The target was a Knr4/Smi1-like domain-containing protein.

Target sequence: MSLGRFISLWMHPSSIADVVTEDELARAEGRLQTRLPADYRNALLEFGLPRPTIELLNAIVNRQLGLRDVSDFLTPAEMVTVTEDWRDLGLPDGLIAFATDCTGNLFCFPTQTDASDKLPVVFFDHDDHSADVIAPSFDRWINKFCGVAPH

Starting minibinder sequence: MDVEKLLEELKRESPYFARKFEEIRESNSEAYDEIIEALRNRDIDKLLEIADEYDVRSTVMQIILKLRAQ

All structures and binding outcomes described here were predicted by computation, and none was measured in an assay.

In round 1, the binder carrying Tyr16Ile and Gln62Lys was predicted to bind far worse than the starting design, the first incumbent. Binder Tyr16 had rested against target Thr103 and Gly104, and binder Gln62 had hydrogen-bonded to the backbone of target Cys102. The variant could not be placed reliably, possibly because both mutations disturbed the hold on this short segment.

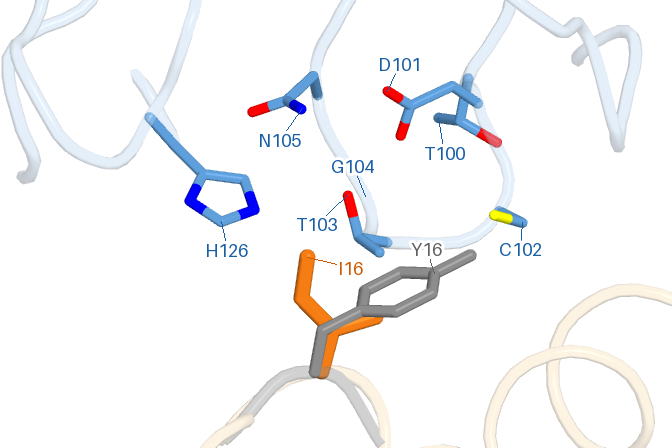
Tyr16Ile laid onto the incumbent's pose near target Cys102, Thr103 and Gly104, with the old side chain gray, the new one orange and target residues blue. Each close-up shows one of several predicted models, with close polar atoms joined by dashes; the text goes by what most predictions agree on, which may be fewer bonds.

Round 2 paired Asp52Ile with Arg68Val, and predicted affinity declined steeply. Binder Asp52 had touched target Thr53 and hydrogen-bonded to the backbone of target Ile54, while binder Arg68 had hydrogen-bonded to target Asn62. Neither hydrocarbon side chain could form such bonds, which may explain why no dependable complex emerged.

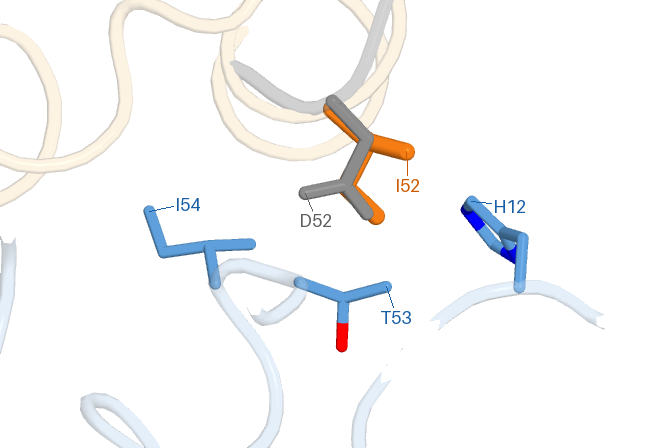
Asp52Ile on the incumbent's pose, with target His12, Thr53 and Ile54.

With Tyr16Leu and Ser58Tyr in round 3, recognition of the target was expected to deteriorate sharply. The binder lost its aromatic ring beside target Thr103 and Gly104 and gained one where a small serine had met target Cys102. Lost packing and crowding were both plausible causes, but the modelled placement was too uncertain to distinguish them.

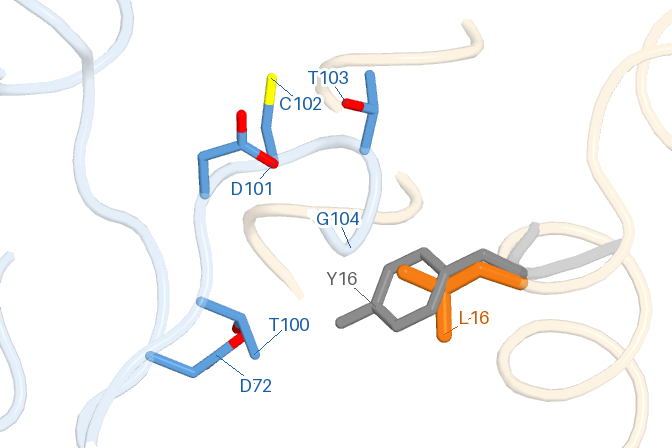
Tyr16Leu on the incumbent's pose, near target Thr103 and Gly104.

Per the model, Ala51Glu and Leu65Lys in round 4 probably lowered affinity greatly. Binder Ala51 and Leu65 had made nonpolar contacts with target Ile54 and Val61, respectively. Charged groups are costly to bury against such side chains, a possible reason that the variant found no convincing position.

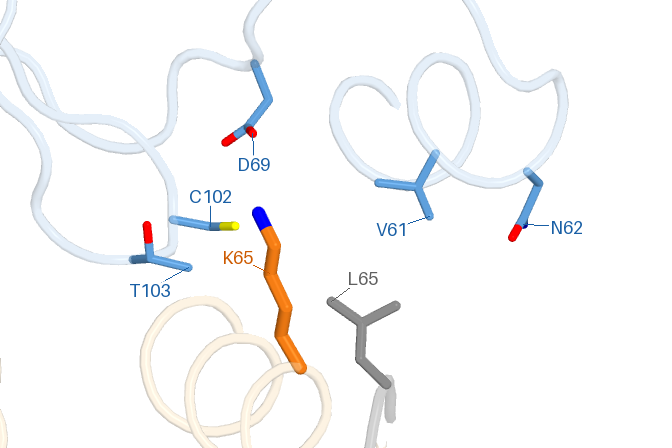
Leu65Lys with target Val61, Asn62 and nearby residues.

Carrying Ser58Val and Arg68Ala, the round 5 binder was predicted to bind much more weakly than the incumbent, and its orientation was unresolved. Valine put a branched side chain with modest helix propensity beside target Cys102, and alanine removed the group that had hydrogen-bonded to target Asn62. Either could have been responsible.

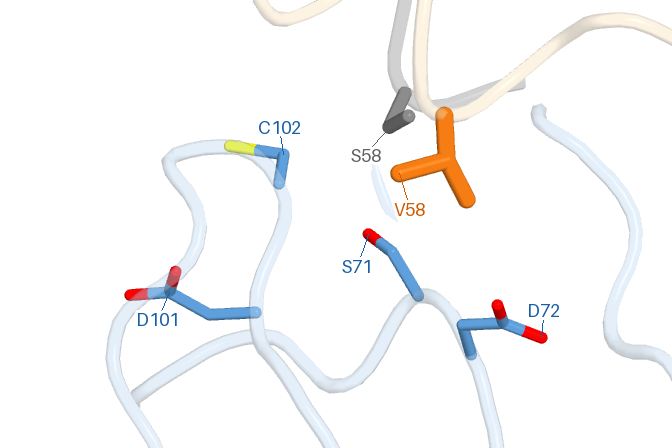
Ser58Val with target Ser71, Asp72, Asp101 and Cys102.

For Asp52Leu and Gln62Met in round 6, the affinity prediction was a large decline. The original binder side chains had hydrogen-bonded to the target backbone at Ile54 and Cys102, respectively. No reliable arrangement was obtained, perhaps because the nonpolar replacements left those backbone groups without partners.

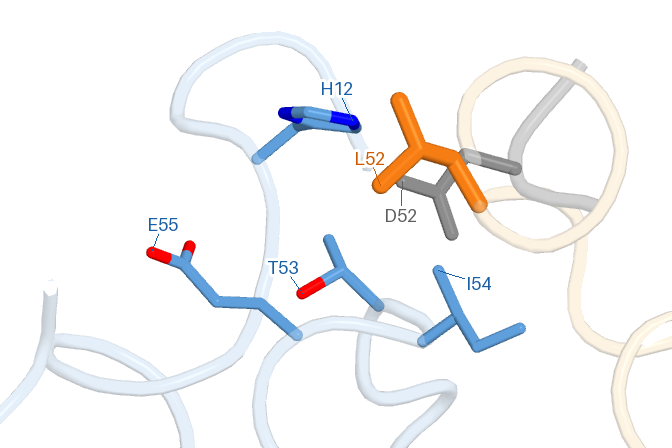
Asp52Leu on the incumbent's pose, with target His12, Thr53, Ile54 and Glu55.

When Val60Arg was made alone in round 7, modelled recognition deteriorated severely. Binder Val60, in helix 5, had sat against target Ile54, which binder Leu48, Ala51, Arg57 and Met61 also contacted. The variant had no well-defined binding mode, suggesting that a long, charged side chain did not fit this crowded, largely nonpolar spot.

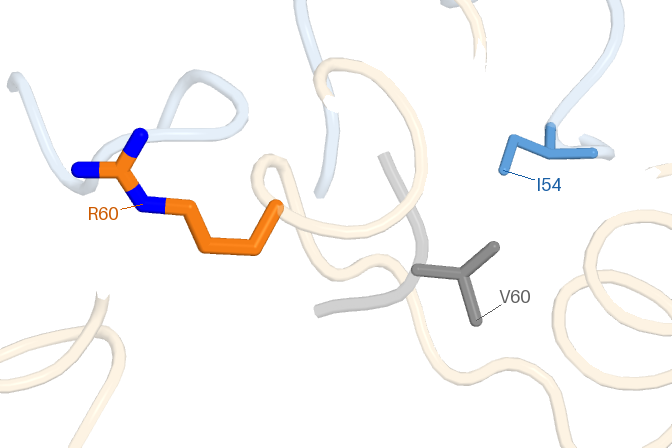
Val60Arg on the incumbent's pose, beside target Ile54.

According to the model, Asp55Trp and Gln62Asp in round 8 probably cut affinity substantially, and the complex became uncertain. Tryptophan could not keep the salt bridge between binder loop residue Asp55 and target Arg51. Aspartate, shorter than glutamine and lacking its hydrogen-bond donor, may also have lost the link to the backbone of target Cys102.

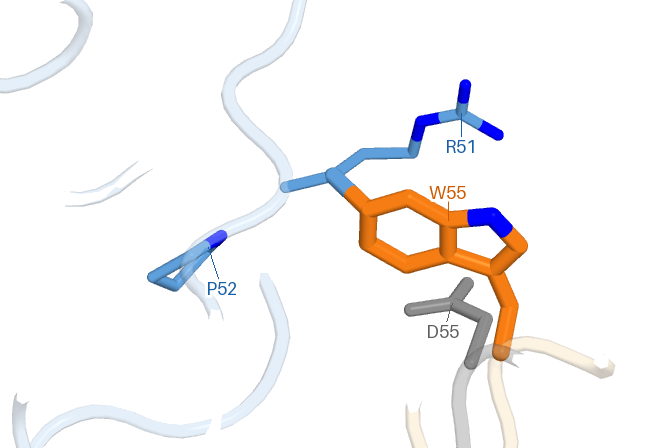
Asp55Trp with target Arg51 and Pro52.

Carrying Val60Ala, the round 9 binder was predicted to bind better than the incumbent and replaced it. Valine had lain against target Ile54, whereas alanine only grazed it, so added contact did not explain the gain. Together with the arginine result, this suggested that space at binder position 60 was limited and that a small, helix-favoring residue let its neighbors settle around target Ile54.

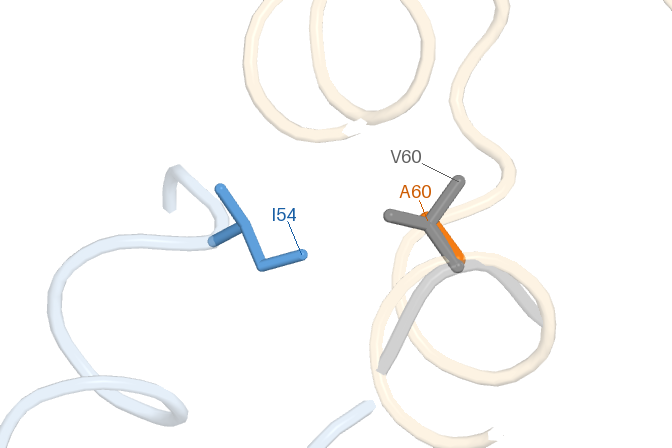
Val60Ala beside target Ile54.

Round 10 added Arg57Asp and Ser58Thr to the Ala60 design, and computed affinity fell far below the incumbent's. Binder Arg57 had formed a salt bridge with target Asp72, hydrogen-bonded to the backbones of target Pro52 and Ser71, and lain along target Ile54 and Leu57. Aspartate offered little reach and the opposite charge, a likely reason that no credible complex formed, although the threonine beside target Cys102 may have contributed.

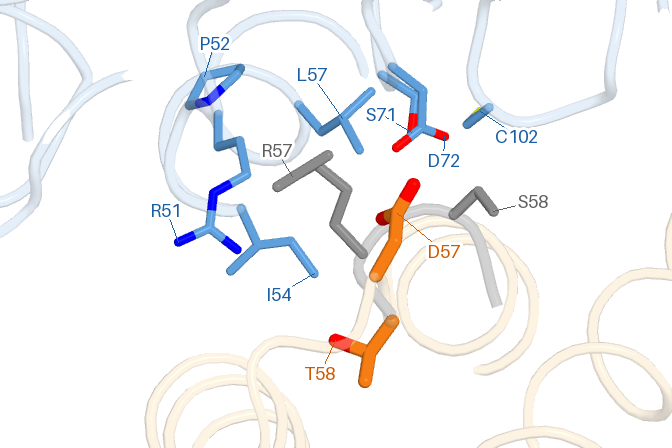
Arg57Asp and Ser58Thr on the incumbent's pose, with target Pro52, Ile54, Ser71, Asp72 and Cys102.

With Tyr16Pro and Asp55Glu in round 11, recognition was expected to worsen markedly. Proline removed the ring beside target Thr103 and Gly104 and may have distorted binder helix 2. Glutamate preserved the charge that had paired with target Arg51, but could have shifted it toward the nearby, like-charged target Asp72. The computed geometry was too doubtful to confirm either effect.

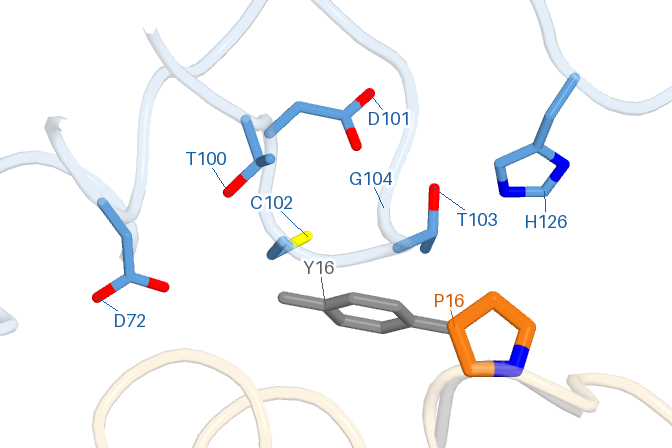
Tyr16Pro on the incumbent's pose, near target Cys102, Thr103 and Gly104.

In round 12, the model indicated that Tyr16His and Met61Thr probably lowered affinity by a wide margin. Binder Met61 had spanned Ile54, Leu57 and Asn58 on a target helix, a surface that the short threonine was unlikely to cover. Histidine offered a smaller, more polar ring to target Thr103 and Gly104. The variant's own contacts could not be established.

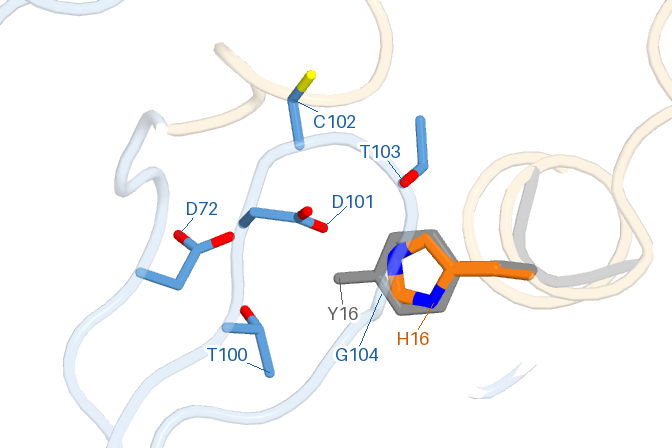
Tyr16His on the incumbent's pose, near target Thr103 and Gly104.

Bearing Leu65Gln and Arg68Glu, the round 13 binder was predicted to bind far worse than the incumbent and lacked a trustworthy placement. Binder Leu65 had touched target Val61, and in the incumbent Arg68 hydrogen-bonded to target Asn58 and Asn62. Glutamine made the former site more polar, while glutamate could not donate hydrogen bonds at the latter.

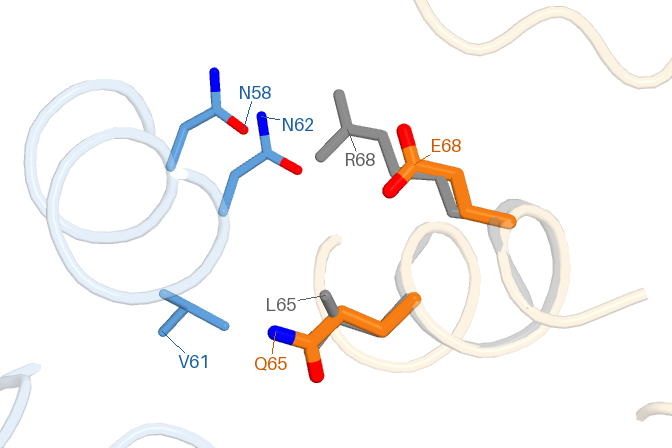
Leu65Gln and Arg68Glu on the incumbent's pose, with target Asn58, Val61 and Asn62.

The prediction for Ser58Met and Leu65Phe in round 14 was a steep drop in affinity. Both mutations enlarged side chains on binder helix 5, where the originals had met target Cys102 and Val61, respectively. The added bulk may have held the helix away from the target, though no reliable structure was available to show this.

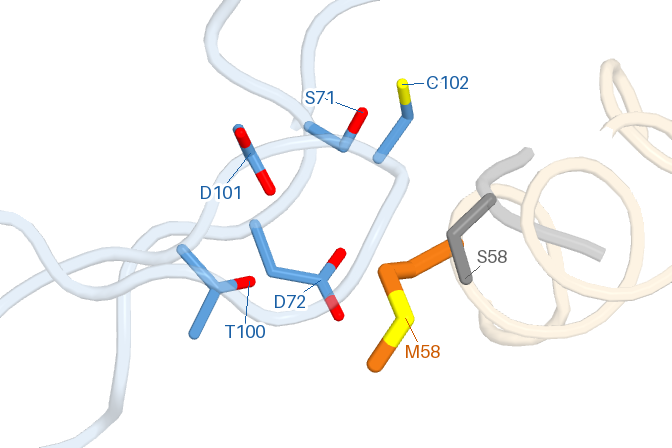
Ser58Met with target Ser71, Asp72, Thr100, Asp101 and Cys102.

When Asp52Lys was made alone in round 15, predicted recognition deteriorated greatly and the binder had no settled position. The aspartate, in binder helix 4, had contacted target Thr53 and hydrogen-bonded to the backbone of target Ile54. A lysine side chain is longer and cannot accept a hydrogen bond, so the site appeared to need a compact acceptor.

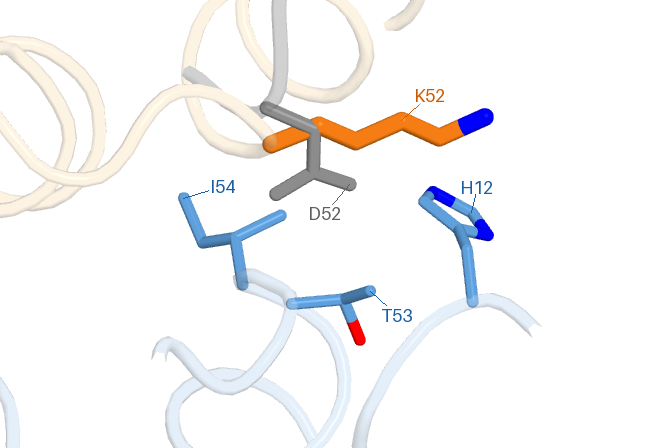
Asp52Lys on the incumbent's pose, with target His12, Thr53 and Ile54.

Per the model, Asp52Asn and Glu53Lys in round 16 probably boosted affinity, and both joined Ala60 in the incumbent. Binder Asn52 kept the contact with target Thr53 and the bond to the target Ile54 backbone, and added a hydrogen bond to target Glu55. A neutral amide can donate as well as accept, which plausibly suited this acidic neighbor. Binder residue 53 made no persistent target contact before or after, but its charge reversal could have helped indirectly, so neither mutation could be credited alone.

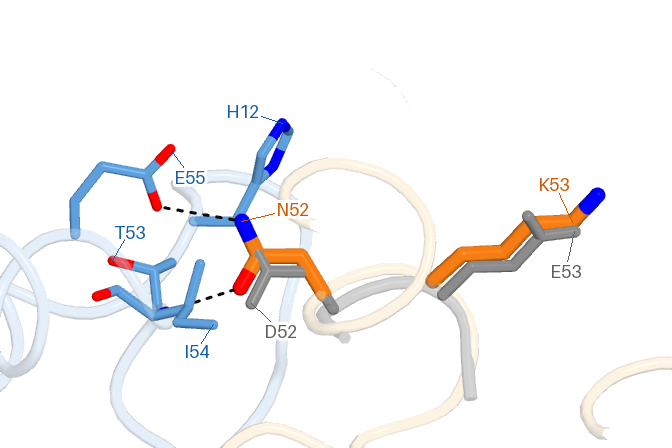
Asp52Asn and Glu53Lys with target His12, Thr53, Ile54 and Glu55.

Carrying Leu48Met and Leu65Gln, the round 17 binder was predicted to bind better and became the incumbent. Binder Leu48 had touched only target Ile54, whereas the longer, flexible methionine also reached target Glu55 and Asn58. Binder Gln65 stayed against target Val61, and binder Asn52 gained contact with target His12.

The wider reach of methionine was a plausible source of the gain, but it was not tested separately. The tolerance of Leu65Gln here pointed to Arg68Glu as the likelier liability in round 13, although the two backgrounds differed.

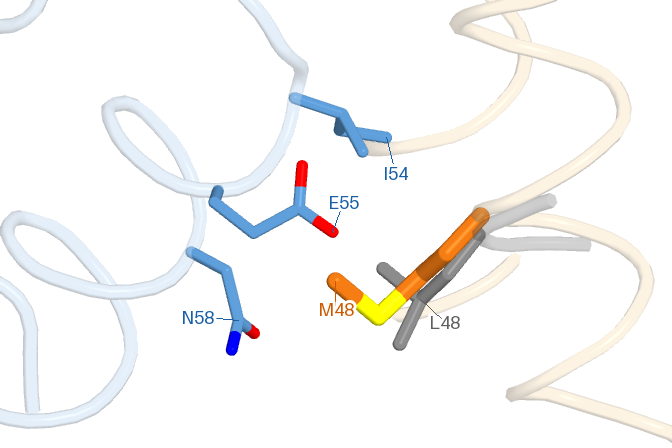
Leu48Met with target Ile54, Glu55 and Asn58.

With Arg57Ser in round 18, recognition was expected to deteriorate sharply. Serine retained only the contact with target Ile54. The salt bridge to target Asp72, the hydrogen bonds to the target backbone at Pro52 and Ser71, and the contacts with target Arg51 and Leu57 all disappeared. This single mutation implied that the interface depended heavily on arginine's reach and its charged, hydrogen-bonding tip.

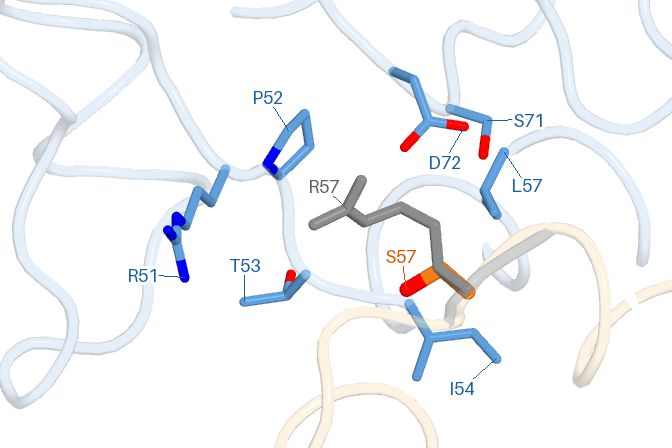
Arg57Ser with target Arg51, Pro52, Ile54, Leu57, Ser71 and Asp72.

The best design overall was that of round 17, which carried Leu48Met, Asp52Asn, Glu53Lys, Val60Ala and Leu65Gln. It was predicted to bind far better than the starting design, and its interface was modelled with confidence.

Final sequence: MDVEKLLEELKRESPYFARKFEEIRESNSEAYDEIIEALRNRDIDKLMEIANKYDVRSTAMQIIQKLRAQ

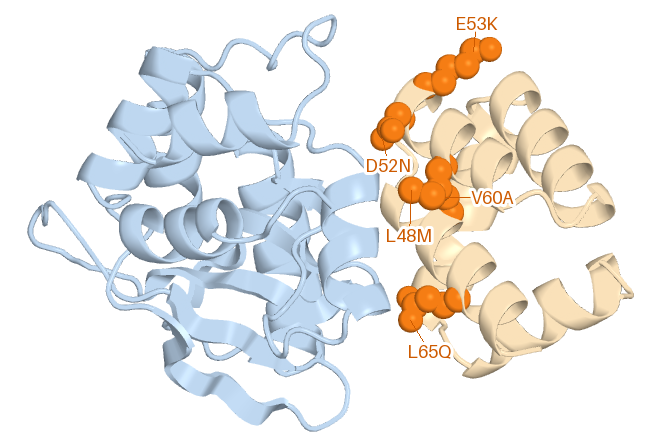
The whole final complex, with the target pale blue, the binder pale orange and the side chains that differ from the start as orange spheres.

The predictions favored a binder anchored by arginine at position 57, paired with target Asp72 and the neighboring backbone. At binder position 52 they favored a short polar side chain bonded to the backbone of target Ile54, and the asparagine of the final model also hydrogen-bonded to target His12 and Glu55. Around the target Ile54 side chain, the preferred binder surface combined flexible, nonpolar Met48 and Met61 with small Ala51 and Ala60.

The best design also kept binder Tyr16, Ser58 and Gln62 as aromatic, small and hydrogen-bonding partners for the target segment from Cys102 to Gly104. Binder Gln65 met target Val61, and binder Arg68 bonded to target Asn58. These preferences were less certain because the positions were changed only in pairs. Binder Asp55 was retained, although its salt bridge was absent from the final model.

The predictions argued most directly against shortening binder Arg57, placing lysine at position 52 or putting a long, charged residue at position 60. Paired mutations further cautioned against nonpolar residues at binder position 52, added bulk at 58, and replacement of Tyr16, Gln62 or Arg68.